Student: What part of the target does the binder cover, and what are we starting from?

Target, a protein of the GYD domain superfamily, possibly one domain of it: MGTYVILSTLTDEGRKTIKEKPSRILEVNKELEKMGVKVKEQYALLGPYDFVSIVDAKDNETIMKMSVELGSRGSVQLLTLAGLPVADFVKKIK
Starting binder, an antibody Fv with its VH and VL: VH: EVQLVESGGGLVQPGGSLRLSCEASEIASLGIYMNWVRQAPGKGLEWVSIIMSFDFTDYADSVKGRFTISRDNSKNTMYLQMNSLRAEDTAVYYCARQYGLLGFQFWGQGTLVTVSS VL: QSVLTQPPSVSAAPGQKVTISCSGSSSNIGVLGVSWYQQLPGTAPKLLIYDNDDRPSGIPDRFSGSKSGTSATLGITGLQTGDEADYYCGTLFTDDDAGVFGGGTKLTVL

Predicted starting complex, target first:
């Protein structure tokens, strides 16, 4: 299992969808769980990104498959950061 | 135009096996999820299984461990391998094409599976 | 014992309006888009409504959908004898399943 931070930017199409059906974000989160990507925390943002999502997934391949699927819809662009919880990072840096 | 055609249904004894097929156009495209939905005689619709992009799959609890969904993109065909069949698996089995989060837009005409001694 | 509850039957005369309800929970209808399906006798289901209130191409506007809280409603106006069918509500990607359906409602046009 790995931890990932995903910064999302809505496209024009994505903004139209969210304006009309804002709960779509939560529906997509449930769909992503079926693809092996569990959303742990998620915030709407001000600034250059529209959302941040903290997710767990088995490996990089799972995240890459999800990113291709989601990006191909034309609603969102993703910037993905691989990470560790800080407690785990502290244990591994000796 | 999307057309879905199921085949492989029939009569089988409890504990037996069958493999259902669904021929469809564009079975492997991104965002196109394929499903099996069944309907027991005189009863309502029951979702059975999904195959998503990159072969992510899921199953109803009632069939987990007994049924396996798969596809062969070179033949535009989805399969449902059904093992350890029980009387309660008797139903018309539909393949259904999901369009993202929009629901089951295209359906085949179904294939009947009868599990009886 | 569907997690989505529909009345078993409804009826109305030709030309009238009928509504069909679908009751669920905060974990399904409360957060998920609702779809509606028509199943004519001896045929496969057909999608009528998706995303609570949107119609696929080819579905006449006398079919309508709405959602309030944990309940959804299919409305049919200008009833025709050809509307006699079973009607199912559904949601996608619940916590447990990739799809779930209501128990179905038989519509009789008298």

Tutor: It covers a mostly helical face crowded with charge: many lysines and glutamates, some arginines, and a few greasy side chains between them. A binder here needs acids for the bases, bases for the acids, and flat or oily side chains to lie over the rest. Every outcome and contact we discuss is read from predicted structures; nothing has been measured. H: and L: mark the binder's heavy and light chains, numbered straight along each chain, and a residue without a prefix is the target's.

Student: Round one makes three mutations together: H:F54L and H:F56Y in CDR-H2, and L:G33D in CDR-L1. How does the trio do?

Tutor: It is a far poorer predicted binder, so the start stays the best design so far. In that design H:F54 packs on K65 and V68, H:F56 packs on M35 and K65, and the backbone of L:G33 hydrogen-bonds to E27. The variant has no clear predicted placement, so its new contacts can't be read. An acid at L:33 may be repelled by E27, but the three changes can't be separated.

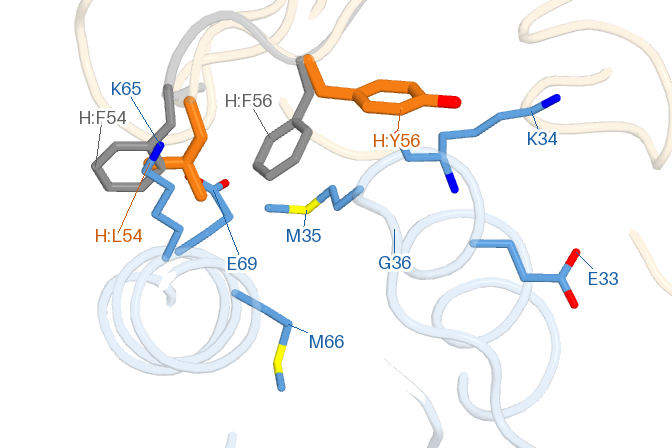
H:F56Y and H:F54L, with the variant laid onto the earlier design's pose, near target residues M35, K65 and E69; old side chains are gray, new ones orange and the target's blue. Each close-up shows one of several predicted models, with close polar atoms joined by dashes; the discussion ignores those that don't recur across predictions.

Student: Next is a single mutation in CDR-L3, L:D96N. Does losing that negative charge matter?

Tutor: Hardly: it scores level with the best design so far in the prediction, and isn't carried forward. L:D96 uses its backbone, not its acid group, to hydrogen-bond to K34. L:N96 sits near K34 with little real contact, while L:V31 now packs on L26. Since the side chain wasn't making the bond, its charge probably counts for little here.

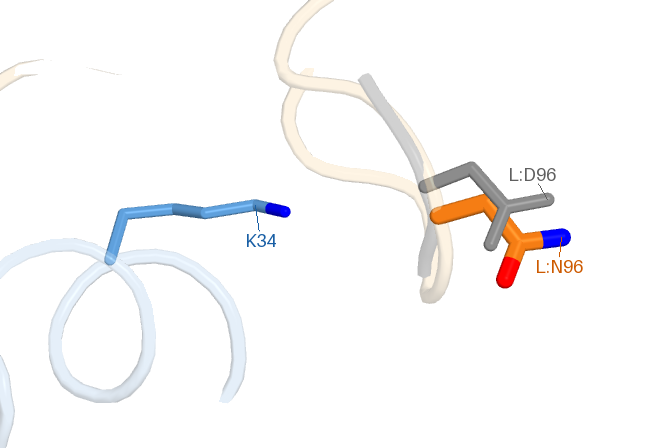
L:D96N beside target residue K34.

Student: Now H:M52L in CDR-H2, one oily side chain for another. What happens?

Tutor: By the model, it is about as likely to bind as before, and the best design so far is unchanged. H:M52 packs on K34 and M35; H:L52 keeps only M35. H:Y33 picks up packing on M35, while the L:D96 backbone bond to K34 disappears. Leucine is also greasy, which probably suits M35 nearly as well.

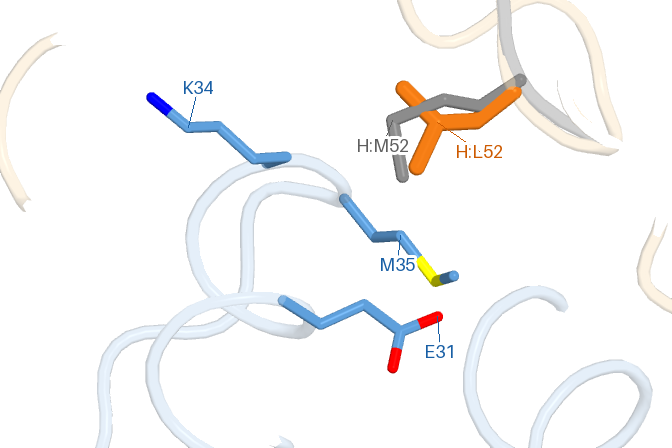
H:M52L near target residues E31, K34 and M35.

Student: The following round pairs H:F56D in CDR-H2 with L:D51G in CDR-L2. An acid appears on one chain and vanishes from the other. Does it balance out?

Tutor: No, the pair comes out far behind in the prediction and is dropped. H:F56 packs on M35 and K65. L:D51 does more: a salt bridge with R24, plus packing and a backbone hydrogen bond at K21, despite sitting near the like-charged E27. No clear pose emerges for the variant. Glycine can't offer R24 a charge, which may hurt, but the blame can't be divided between the two mutations.

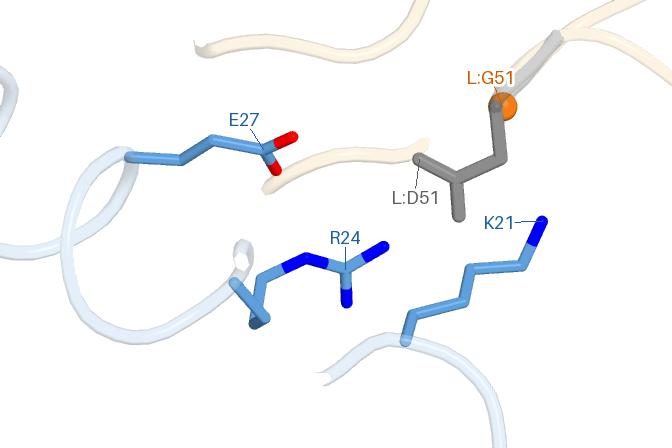
L:D51G, laid onto the earlier design's pose, near target residues K21, R24 and E27.

Student: H:F54 returns, this time alone, as H:F54I. Is a smaller greasy residue enough?

Tutor: It is a poorer predicted binder, by a plain margin, so H:F54 stays. The phenylalanine packs on K65 and V68; the isoleucine reaches only K65. Elsewhere the H:G31 backbone bond to E69 and the H:M52 packing on K34 are lost. New contacts do form, with H:L101 on R24 and backbone bonds from L:T94 and L:D95 to K34, yet they don't make up the difference. Isoleucine is smaller and lacks the flat ring, which likely explains the lost V68 contact.

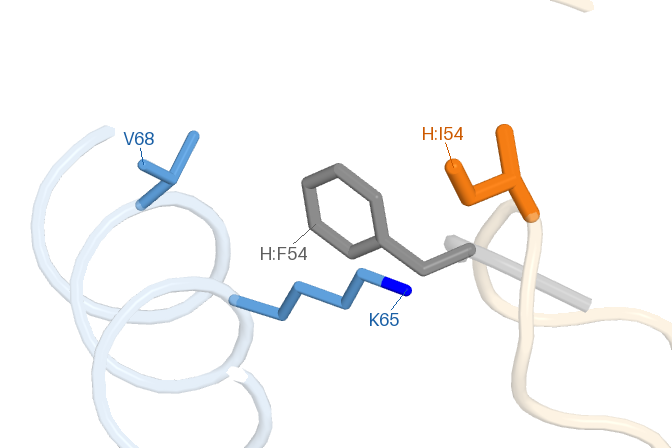
H:F54I near target residues K65 and V68.

Student: Now two light-chain mutations, L:L32Q in CDR-L1 and L:F93T in CDR-L3. Can polar side chains suit such a charged surface?

Tutor: Not this pair: it is far less likely to bind, by the model, and neither change is kept. L:L32 packs on E27 and K30, and L:F93 packs on K30, E31 and K34. The variant gives no pose clear enough to show what replaces them. Both mutations give up greasy surface, a plausible cause, though their shares are unknown.

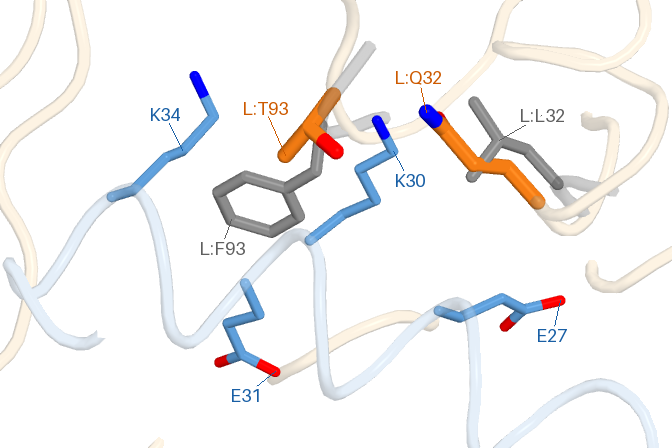
L:F93T and L:L32Q near target residues E27, K30, E31 and K34.

Student: Three at once again: H:S53E in CDR-H2, H:L101I in CDR-H3 and L:T94Y in CDR-L3. What does the model say?

Tutor: The trio scores far below the best design so far in the prediction, and none of it is carried on. H:S53 hydrogen-bonds to E69, H:L101 packs on E27 and E31, and L:T94 only just comes near K34. The variant's own contacts can't be read with any trust. Putting a glutamate opposite E69 sets acid against acid, a likely problem, but the round doesn't isolate it.

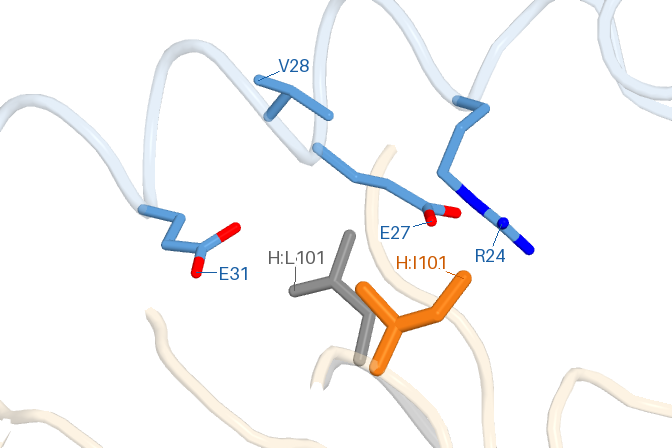
H:L101I, laid onto the earlier design's pose, near target residues R24, E27, V28 and E31.

Student: Next come L:F93Y and L:D95Q, both in CDR-L3. The ring stays, but the acid goes. Better or worse?

Tutor: Worse: the pair is a poorer predicted binder, and the best design so far still stands. L:F93 packs on K30, E31 and K34, while L:D95 forms a salt bridge with K30. No dependable pose shows the new contacts. Glutamine has no charge to offer K30, so that loss may matter, though L:F93Y could contribute too.

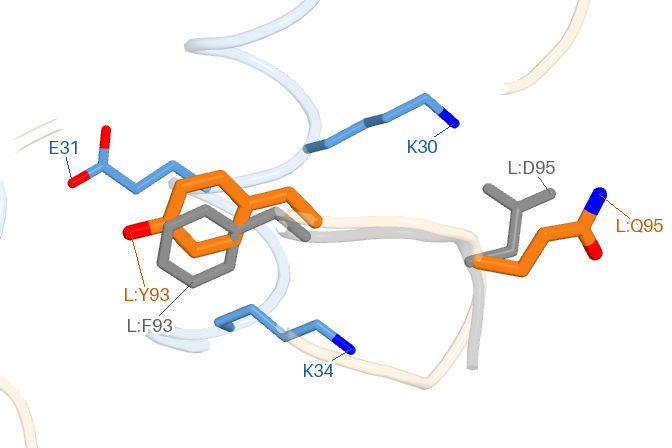
L:F93Y and L:D95Q near target residues K30, E31 and K34.

Student: This round combines H:G100Y in CDR-H3 with L:V31Q and L:G33L in CDR-L1. Two glycines gain side chains. Does that help?

Tutor: Yes, it comes out far ahead in the prediction, and all three mutations are carried forward. H:G100 has no steady contact with the target; H:Y100 packs on E69 and R73 and hydrogen-bonds to S72. L:V31 makes only faint contacts, while L:Q31 packs on L26. L:L33 gives up the backbone bond to E27 but packs on K21, R24 and E27. H:L101 also gains packing on R24 and V28. Added side-chain surface is the likely common thread, but no one mutation can claim the gain.

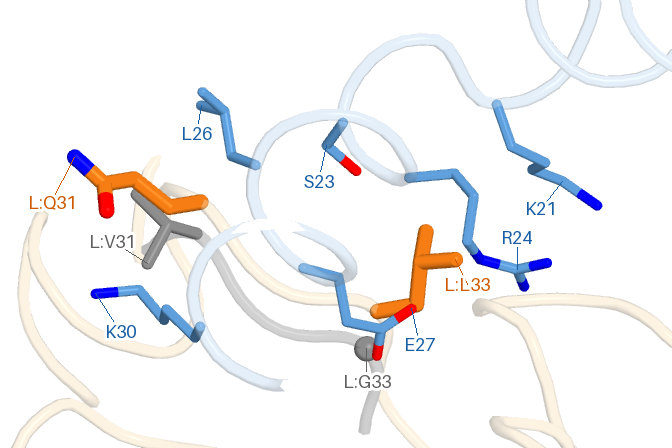
L:G33L and L:V31Q near target residues K21, R24, L26 and E27.

Student: Building on that, H:F54D in CDR-H2 comes with H:Y100Q in CDR-H3. Can the binder do without those two rings?

Tutor: The model says not both: the double mutant is far less likely to bind, and both rings stay. H:F54 packs on K65 and V68, and H:Y100 has the contacts with E69, S72 and R73 it has just gained. What the new residues touch is unclear. An aspartate could attract K65 but suits oily V68 badly, which may be part of the trouble; the split between the two is unknown.

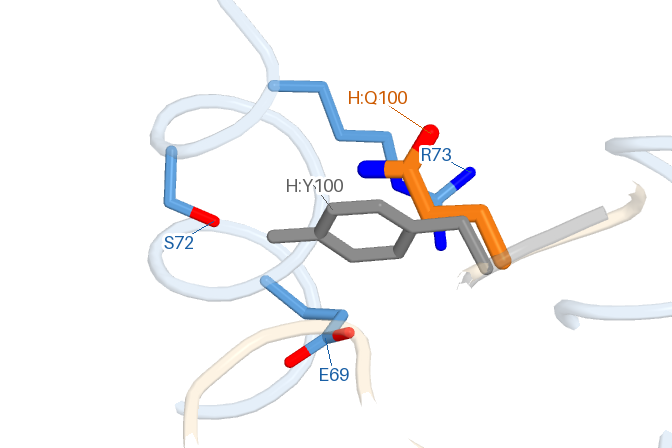
H:Y100Q, laid onto the earlier design's pose, near target residues E69, S72 and R73.

Student: Then H:L30F in CDR-H1 with H:S53V in CDR-H2. More greasy surface on both counts. Is it an improvement?

Tutor: No, it scores below the best design so far in the prediction, and neither mutation is kept. H:L30 barely meets the target, whereas H:F30 packs on V68, E69 and S72. H:V53 packs on E69 but loses the serine's hydrogen bond to it, and H:F54 loses V68. Valine can't hydrogen-bond through its side chain, so it may serve E69 less well, but the pair hides which change costs more.

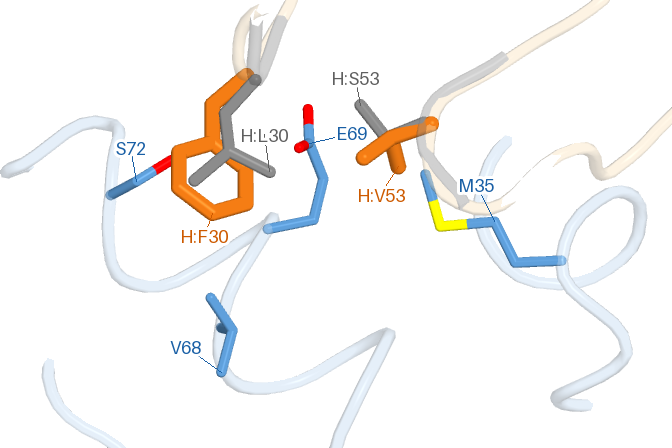
H:L30F and H:S53V near target residues M35, V68, E69 and S72.

Student: H:L101P is a lone change in CDR-H3, right beside H:Y100. What does a proline do there?

Tutor: It is a better predicted binder, so H:L101P joins the best design so far. That is surprising on contacts alone: H:L101 packs on R24, E27, V28 and E31, and H:P101 only grazes R24. Meanwhile H:Y100 turns to R24, packing on it and hydrogen-bonding to it, and drops its bond to S72. L:L33 trades E27 for S23. Proline's stiffness may favor a useful loop shape, but the contacts don't prove it.

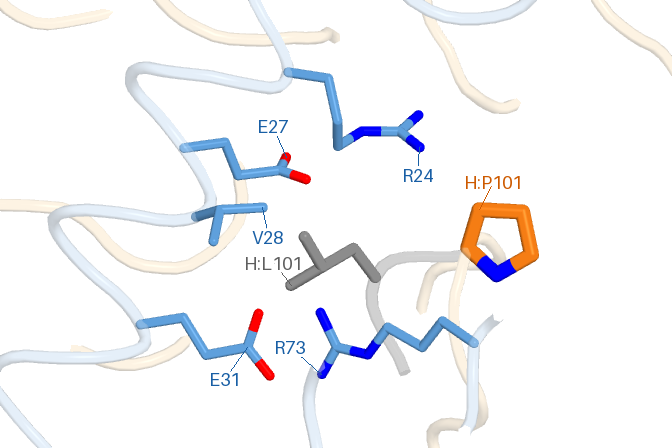
H:L101P near target residues R24, E27, V28, E31 and R73.

Student: Another proline now, H:Y99P in CDR-H3, together with L:L92K in CDR-L3. How do they fare?

Tutor: They come out ahead in the prediction, and both are carried forward. Position H:99 has no steady target contact before or after. L:L92 scarcely meets E27, but L:K92 forms a salt bridge with it. L:L33 packs on E27 again and L:D95 adds packing on K30, while H:Y33 loses its bond to E69, H:Y100 its packing on R24 and L:L32 its packing on K30. A positive lysine suits acidic E27, a likely help, though H:Y99P may share the credit.

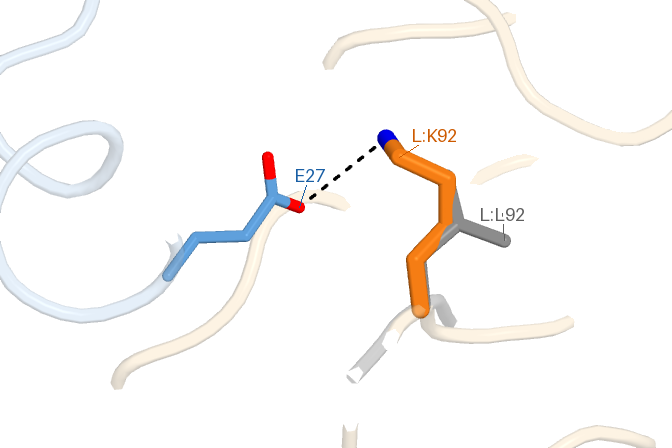
L:L92K beside target residue E27.

Student: What if H:Y100 loses only its hydroxyl, as H:Y100F?

Tutor: Nothing much changes: it is about as likely to bind, by the model, and H:Y100 stays. The tyrosine hydrogen-bonds to R24 and packs on R73; the phenylalanine packs on both arginines. The ring probably matters more than the hydroxyl.

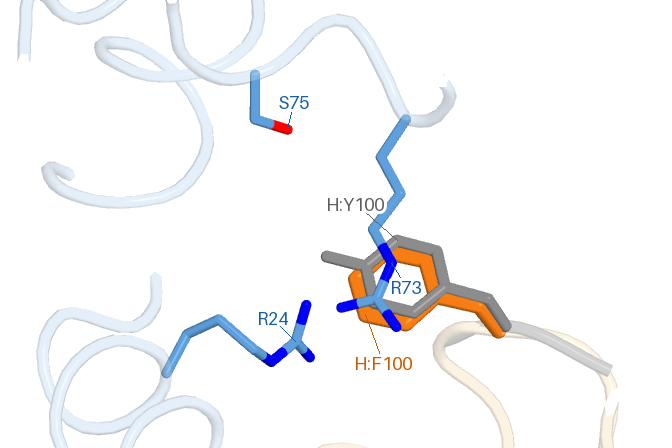
H:Y100F near target residues R24, R73 and S75.

Student: And H:F56Y, now on its own in CDR-H2?

Tutor: It comes out even in the prediction, so H:F56 is kept. Either residue packs on M35 and K65. Tyrosine keeps the aromatic ring, which is probably what this spot uses.

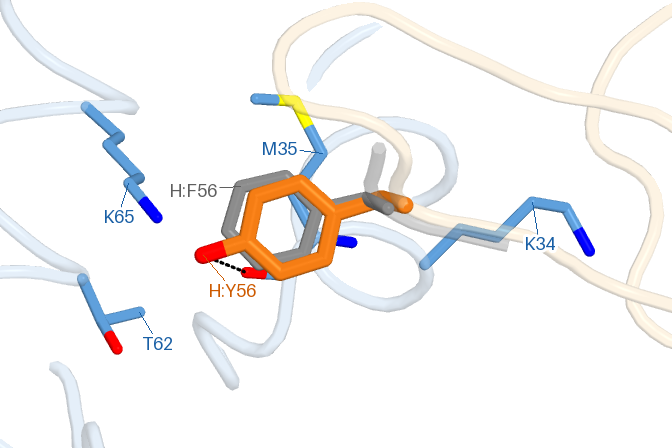
H:F56Y near target residues K34, M35, T62 and K65.

Student: So which design ends up the overall best?

Tutor: The one carrying H:Y99P, H:G100Y, H:L101P, L:V31Q, L:G33L and L:L92K. It is a far better predicted binder than the start.

Best design, VH and VL: VH: EVQLVESGGGLVQPGGSLRLSCEASEIASLGIYMNWVRQAPGKGLEWVSIIMSFDFTDYADSVKGRFTISRDNSKNTMYLQMNSLRAEDTAVYYCARQPYPLGFQFWGQGTLVTVSS VL: QSVLTQPPSVSAAPGQKVTISCSGSSSNIGQLLVSWYQQLPGTAPKLLIYDNDDRPSGIPDRFSGSKSGTSATLGITGLQTGDEADYYCGTKFTDDDAGVFGGGTKLTVL

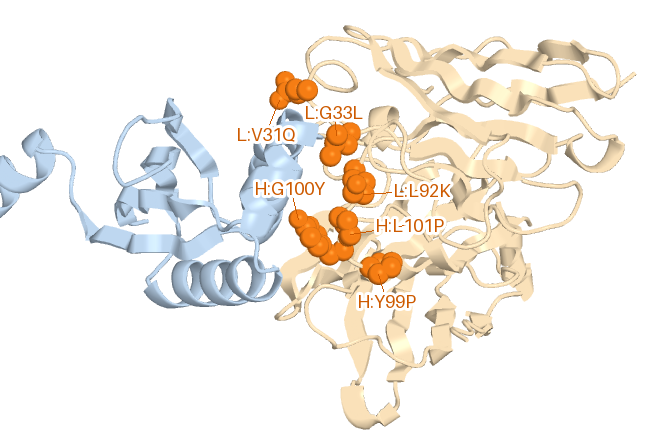
The whole final complex, with the target pale blue, the binder pale orange and the side chains that differ from the start as orange spheres.

Student: What does this target want from a binder, then?

Tutor: The predictions favor a greasy, aromatic patch on the heavy chain. H:F54 over K65 and V68 has the clearest case, since isoleucine alone does worse there. H:F56 over M35 and K65 can be tyrosine, and H:M52 can be leucine. At H:100 a ring beside R24 and R73 looks useful, with or without its hydroxyl. H:S53 bonds to E69, and both replacements tried sit in losing rounds, though never alone.

On the light chain, the predictions favor matching charge. L:D51, L:D53 and L:D54 meet K21 and R24, L:D95 meets K30, and L:K92 meets E27. Greasy L:L32, L:L33 and L:F93 lie among those charges. Most of the evidence here comes from combined mutations, so hold it loosely.

What to avoid, by the same predictions, is shrinking H:F54. More tentatively, avoid placing acids near E27 or E69, or stripping the acids that face lysine and arginine. And don't just count contacts: H:L101P gives up several and still comes out ahead.